Designing a nanobody against a Rhodovarius monooxygenase

Nonpolar side chains favor burial, whereas carboxylates are costly to remove from water without a polar partner. The site considered here, on an antibiotic biosynthesis monooxygenase from Rhodovarius (possibly a single domain), mixed both kinds across helices, strands and loops. A binder had to accommodate them side by side.

Target sequence: MPVLVLVELRLKPTKRQEIMASVPAFEAATRQEAGCLAFDVMYSSTDVDLMCSVGRWKDRMSAQAHQEADHTVAMIDVALEHGTDAPRFTVVDVG

Starting nanobody: DVQLQASGGGSVQAGGSLRLSCVASQNFKKAFAVGWYRQVPGSQRERVALIYGPKPYLAGSVEGRFTISRDNAKNSIYLQMNNLKPEDSAVYYCRALTFENYWGQGTQVTVSS

Backbone model:
């Protein structure tokens, strides 16, 4: 059953530009993953430190595998090096 | 449905060591992140150590003194705390993250000067 995954990540101001610059490559790599139906990174119009992603995945297994993909780990590594907490996840089954 | 049971807290003098353990129920291997957080009264929980995927991340204040490890065969997460300081006194919570957050009960660590 397909799932939507919303990921919220609060960026440290000192890392915001570095992370945002890596987003296009991250999106491109994610869209090539097996089971990725759509994937986009978005930013809050009023909170400059809030970055979100919305992904549609074929199933929960595909969404789980994304968390372990090299490009995902590399993105998380940059974000977490400066004490940023882990991302917040919301997952919804969709038909 | 990960249930977490933390233990190993206690009182120790500054410079001492403690090892916290957290044993998980079934489905532990589905967690893509596991960690330890701490909280003093009146403050939010703060991250102490986190394993996200294959890599550990330590708070700057504990780097070089604390080590986090994960043993999937024993469904366990450990925090080795060396060279403890009074400012490390807190309630420590273990965490497992699937797409949901699972928290253990707190275990008190008290470091006297």
């Amino acid at each position: 059953m397909p799932v939507l995954v919303l990921v919220e990540l609060r960026l440290k101001p000192t890392k915001r530009q570095e992370i945002m610059a890596s987003v296009p490559a991250f999106e491109a790599a994610t869209r090539q993953e097996a089971g990725c139906l759509a994937f986009d990174v978005m930013y809050s119009s009023t909170d400059v430190d809030l970055m979100c992603s919305v992904g549609r995945w074929k199933d929960r297994m595909s969404a789980q595998a994304h968390q372990e993909a090299d490009h995902t780990v590399a993105m998380i590594d940059v974000a977490l090096e400066h004490g940023t907490d882990a991302p917040r996840f919301t997952v919804v089954d969709v038909g | 449905d990960v249930q977490l049971q933390a233990s190993g807290g206690g009182s120790v003098q500054a410079g001492g060591s403690l090892r916290l353990s957290c044993v998980a129920s079934q489905n532990f291997k589905k967690a893509f992140a596991v960690g330890w957080y701490r909280q003093v009264p009146g403050s939010q929980r703060e991250r102490v150590a986190l394993i996200y995927g294959p890599k550990p991340y330590l708070a700057g204040s504990v780097e070089g003194r604390f080590t986090i490890s994960r043993d999937n065969a024993k469904n366990s997460i450990y925090l080795q705390m060396n060279n403890l300081k009074p400012e490390d006194s807190a309630v420590y919570y273990c965490r497992a993250l699937t797409f949901e957050n699972y928290w253990g009960q707190g275990t008190q660590v008290t470091v006297s000067s």

Residues were numbered sequentially along each chain, without an antibody numbering scheme. All structures and outcomes below were computed, and none was tested by experiment. Each design was made from, and compared with, the best one so far, called the parent.

1. L50I was predicted to diminish binding. Leu50, in the nanobody's CDR2, had only grazed target Leu80 and Ala86, and the variant could not be placed reliably. Such marginal contacts did not explain the loss, although branching nearer the backbone may have crowded neighboring residues.

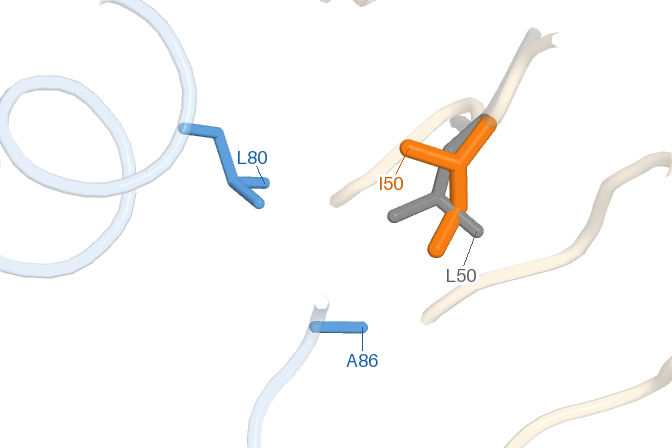
L50I beside target Leu80 and Ala86, with the old side chain gray, the new one orange and target residues blue. Dashes in these pictures mark polar contacts in a single prediction; only those that persist from model to model count as bonds in the text.

2. With Y57S, the modelled interaction became far weaker. Tyr57 of CDR2 had hydrogen-bonded to target Asp77 and lain against Asp77 and Leu80. The serine variant had no dependable pose, plausibly because so short a side chain could not cover the helix as a ring did.

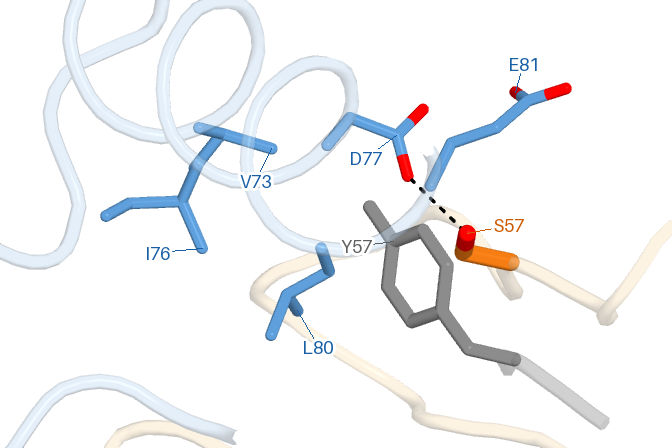
Y57S with target Val73, Ile76, Asp77, Leu80 and Glu81.

3. A33I+L97I was predicted to boost binding, and this design became the parent. In CDR1, Ile33 reached target Ala86, where alanine had made no lasting contact. In CDR3, Ile97 kept leucine's packing against target Phe89. Binder Tyr52 also shifted toward target Val73, and binder Lys55 gained a salt bridge to Glu81. Added nonpolar contact may have helped, but neither change was tested alone.

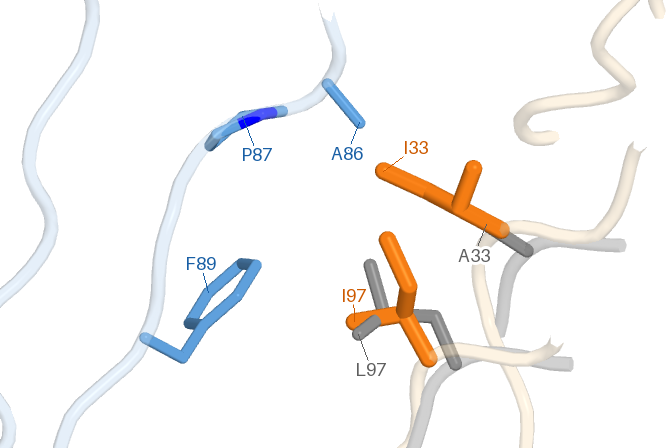
A33I+L97I near target Ala86, Pro87 and Phe89.

4. I33L+L50E+Y57T made the modelled interaction much weaker. Binder Ile33 and Leu50 had both rested on target Ala86, while Tyr57 spanned Asp77, Leu80 and Glu81. No convincing pose emerged. Losing the ring and bringing a carboxylate toward an acidic surface were both possible causes.

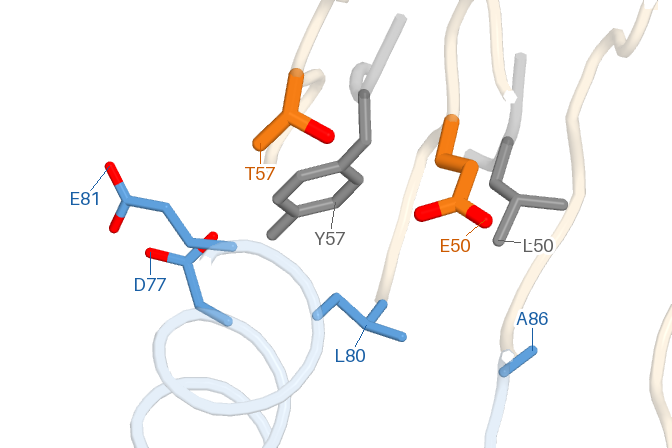
L50E and Y57T with target Asp77, Leu80, Glu81 and Ala86.

5. For K55S+Y57V, predicted binding fell sharply. The changes removed both the CDR2 lysine that paired with target Asp77 and Glu81 and the ring beside it, and the complex could not be modelled with confidence. Valine was nonpolar but probably too small to replace that ring.

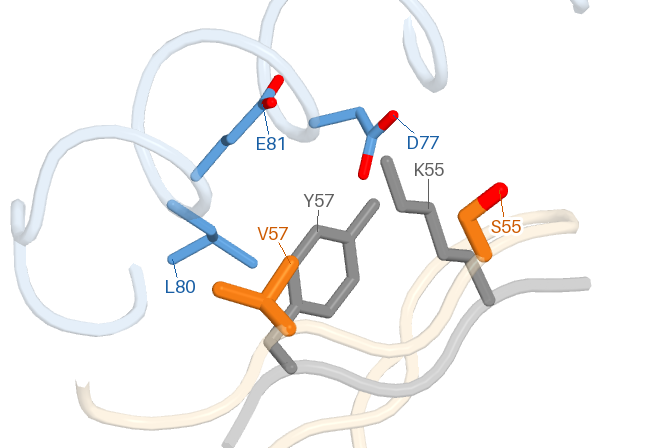
K55S+Y57V facing target Asp77, Leu80 and Glu81.

6. P54R left the modelled interaction about the same, and the parent was kept. Neither proline nor arginine at this CDR2 position touched the target consistently, so the added charge apparently found no partner. Binder Lys55 lost its salt bridge to target Glu81 at no evident cost.

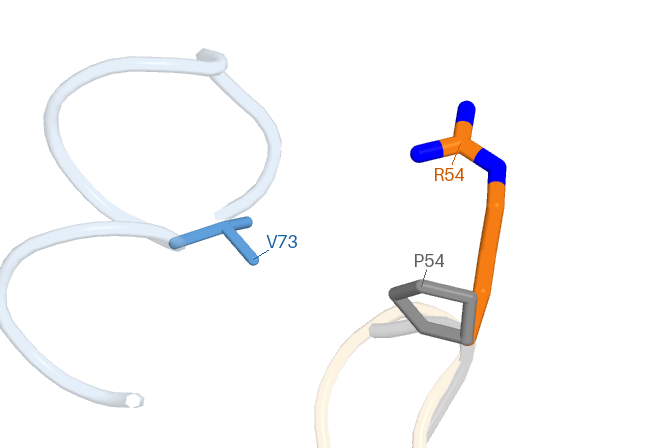
P54R near target Val73.

7. Under F32Y, the modelled interaction got weaker. Phe32 of CDR1 had packed against target Gln64, Gln67 and Phe89. Tyrosine kept the glutamines but lost Phe89, and the backbone hydrogen bond from binder Lys30 to Gln64 disappeared. Accommodating the hydroxyl may have displaced the loop.

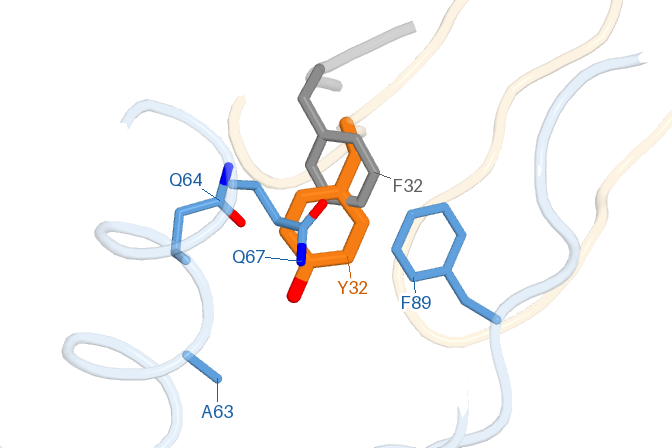
F32Y with target Ala63, Gln64, Gln67 and Phe89.

8. R95K strengthened the modelled interaction and was carried forward. Arg95 of CDR3 had formed a salt bridge with target Asp85, whereas lysine made no persistent contact. Elsewhere, binder Ile33 gained packing on target Ile76 and Leu80, and Tyr52 on Asp77, while binder Lys30 and Phe32 released the target glutamines. The smaller side chain perhaps let the nanobody settle against the helix, outweighing the lost ion pair.

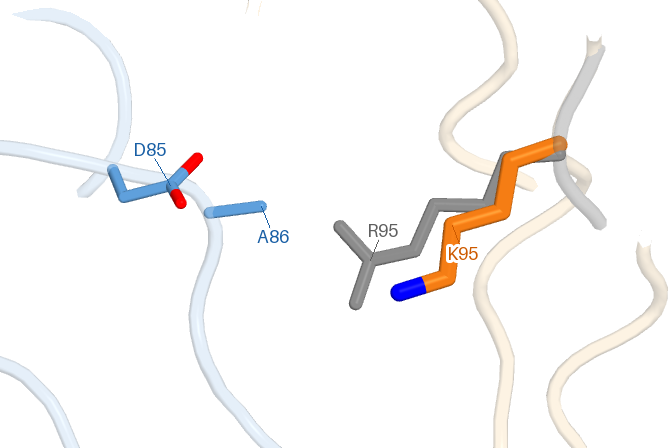
R95K beside target Asp85 and Ala86.

9. Y57F+T98N+F99W was predicted to diminish binding greatly. The changes removed binder Tyr57's hydrogen bond to target Asp77, altered a CDR3 threonine that skimmed Gln67 and Phe89, and enlarged the CDR3 ring lodged among Val5, Ala63, Gln64, Gln67, Phe89 and Val91. Without a reliable pose, the loss could not be traced to any one of them.

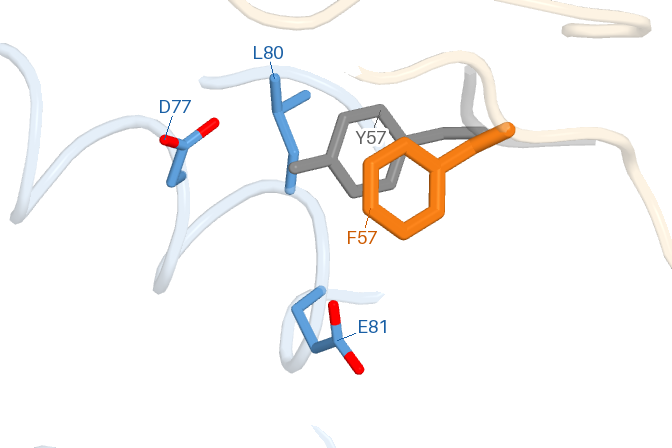
Y57F, with the variant laid onto the parent's pose, beside target Asp77, Leu80 and Glu81.

10. A much weaker modelled interaction followed L50Y+Y52T+Y57N. Binder Tyr52 had covered target Val73, Ile76, Asp77 and Leu80, with Tyr57 continuing along the helix. Both rings gave way to small polar groups, while position 50, beside target Ala86, grew bulkier. The pose became uncertain, probably in part through lost packing.

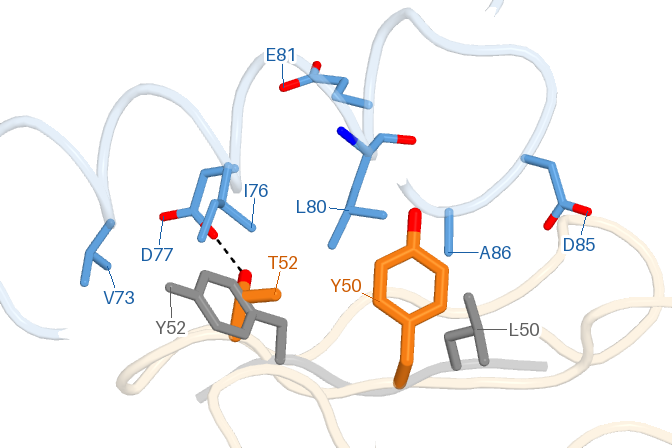
L50Y and Y52T with target Val73, Ile76, Asp77, Leu80, Glu81, Asp85 and Ala86.

11. Y52W+Y57K+T98L also diminished predicted binding greatly and yielded no trustworthy complex. Binder Lys57 might have complemented target Asp77 and Glu81, but it lacked a flat face for Leu80. Crowding by binder Trp52, or an effect of Leu98 in CDR3, could equally have contributed.

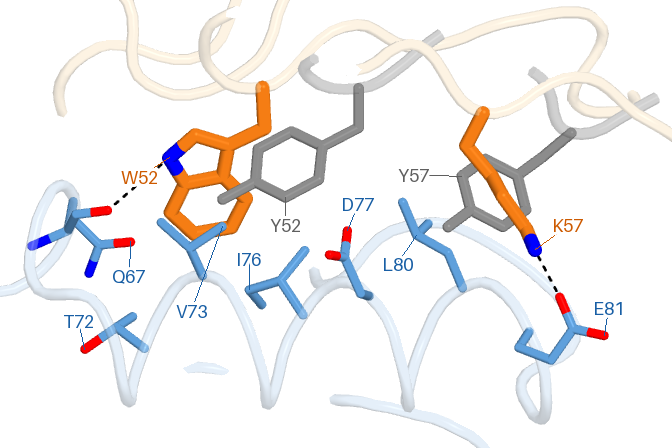
Y52W and Y57K with target Gln67, Thr72, Val73, Ile76, Asp77, Leu80 and Glu81.

12. K55R made no appreciable difference to predicted binding and was not adopted. Binder Lys55 had paired with target Glu81, whereas arginine lay against Asp77. Binder Ile33 and Tyr57 added packing on target Pro87 and Asp77, respectively. This particular salt bridge again seemed dispensable.

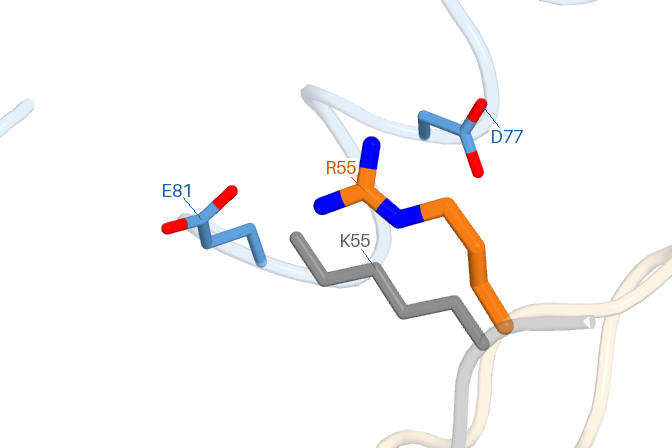
K55R with target Asp77 and Glu81.

13. With F99Y, the modelled interaction weakened drastically. The CDR3 tyrosine hydrogen-bonded to the backbone of target Ala63 and Gln64 but gave up phenylalanine's packing on Val5 and Gln67. Binder Ile33 also slid from target Ile76 and Leu80 toward Ala86 and Pro87. Satisfying a hydroxyl in this partly nonpolar pocket apparently pulled the wider interface out of register.

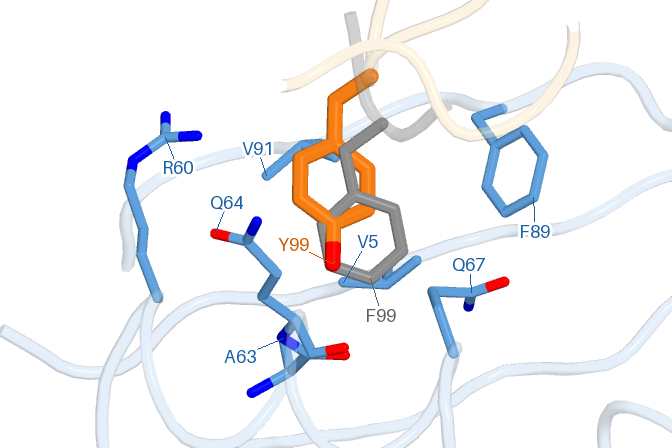
F99Y among target Val5, Arg60, Ala63, Gln64, Gln67, Phe89 and Val91.

14. Y52H+Y57F+F99W was predicted to boost binding and supplied the next parent. Binder His52 kept the packing on target Val73, Ile76 and Leu80 and hydrogen-bonded to Asp77, a role previously filled by Tyr57. Binder Phe57 covered Asp77, Leu80 and Glu81, and Trp99 retained the pocket contacts except Val5. Binder Lys30 gained a salt bridge to target Asp70, although framework Arg47 approached the like charge of target Lys12. Design 9 had shared Y57F and F99W, so its poor result may have reflected Asn98, or the absence of His52 as a partner for Asp77.

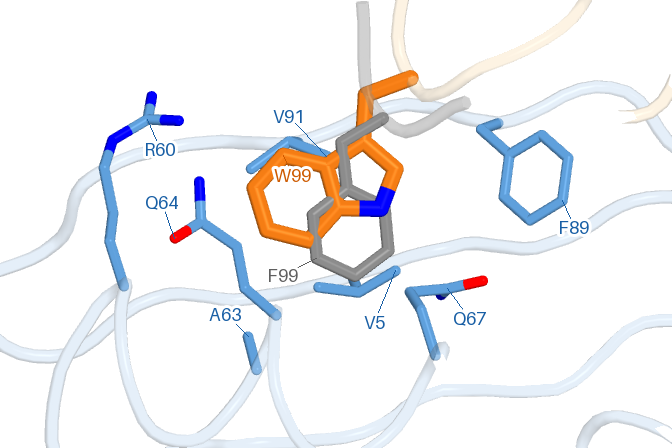
F99W among target Val5, Arg60, Ala63, Gln64, Gln67, Phe89 and Val91.

15. F32L+K55R+T98N left the modelled interaction far weaker. The nanobody adopted a different pose, in which Arg55 paired with target Glu8 near the like-charged Arg88, and Asn98 brushed target Val94. Binder position 32 had no stable contact before or after. K55R alone had been neutral in an earlier parent, which cast suspicion on the other changes, particularly T98N, also present in design 9.

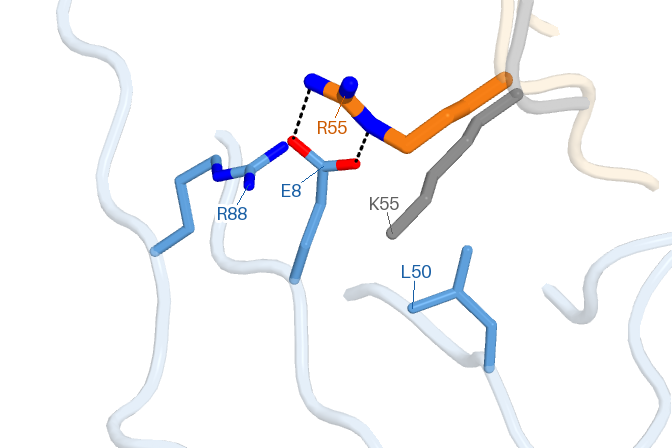
K55R, with the parent laid onto the new pose, beside target Glu8, Leu50 and Arg88.

16. A31F+F32L was predicted to diminish binding. In CDR1, Ala31 had packed against target Gln67, but phenylalanine found no regular contact. Binder Leu32 reached target Phe89, yet binder Lys30 lost Asp70 and Ile33 lost Ile76. The loop's rearrangement seemed to cost more than it gained.

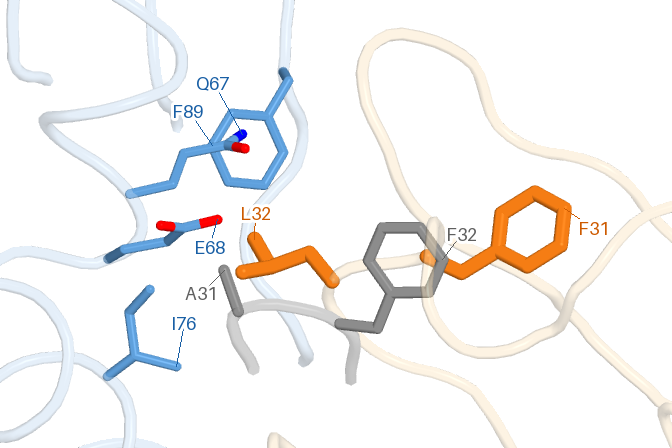
A31F+F32L with target Gln67, Glu68, Ile76 and Phe89.

Design 14 was the best overall, carrying A33I+Y52H+Y57F+R95K+L97I+F99W. Its predicted binding was far stronger than that of the starting nanobody, and its interface was modelled with moderate confidence.

Final nanobody: DVQLQASGGGSVQAGGSLRLSCVASQNFKKAFIVGWYRQVPGSQRERVALIHGPKPFLAGSVEGRFTISRDNAKNSIYLQMNNLKPEDSAVYYCKAITWENYWGQGTQVTVSS

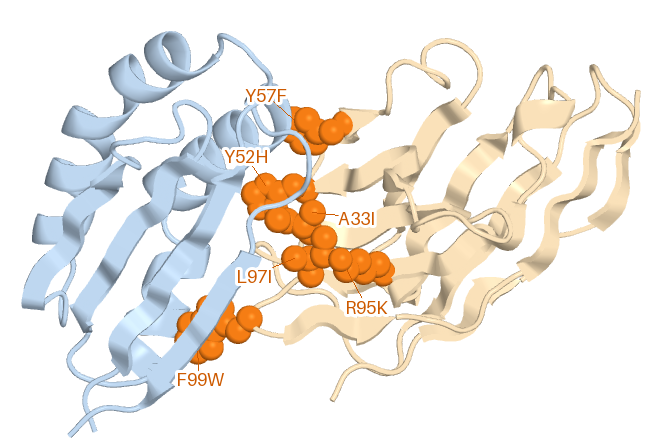
The whole final complex, with the target pale blue, the nanobody pale orange and side chains differing from the start as orange spheres.

The predictions favored a binder that covered two neighboring patches. Along the target helix from Val73 to Glu81, they favored rings at binder positions 52 and 57, supported by isoleucine at 33, with a hydrogen bond to Asp77 supplied by either His52 or Tyr57. Around target Ala63, Gln64, Gln67, Phe89 and Val91, they favored phenylalanine or tryptophan at binder position 99, with an aliphatic residue at 97. Framework Tyr37 hydrogen-bonded to target Asp85 in both the starting and final complexes but was never varied.

Salt bridges appeared less valuable than fit: lysine was preferred to arginine at binder position 95, and extra positive charge at 54 brought nothing. The predictions argued against nonaromatic residues at 57, tyrosine at 32 or 99, and isoleucine in place of Leu50. More tentatively, because these changes came only in combination, they also disfavored replacing the binder's Ala31 or Thr98.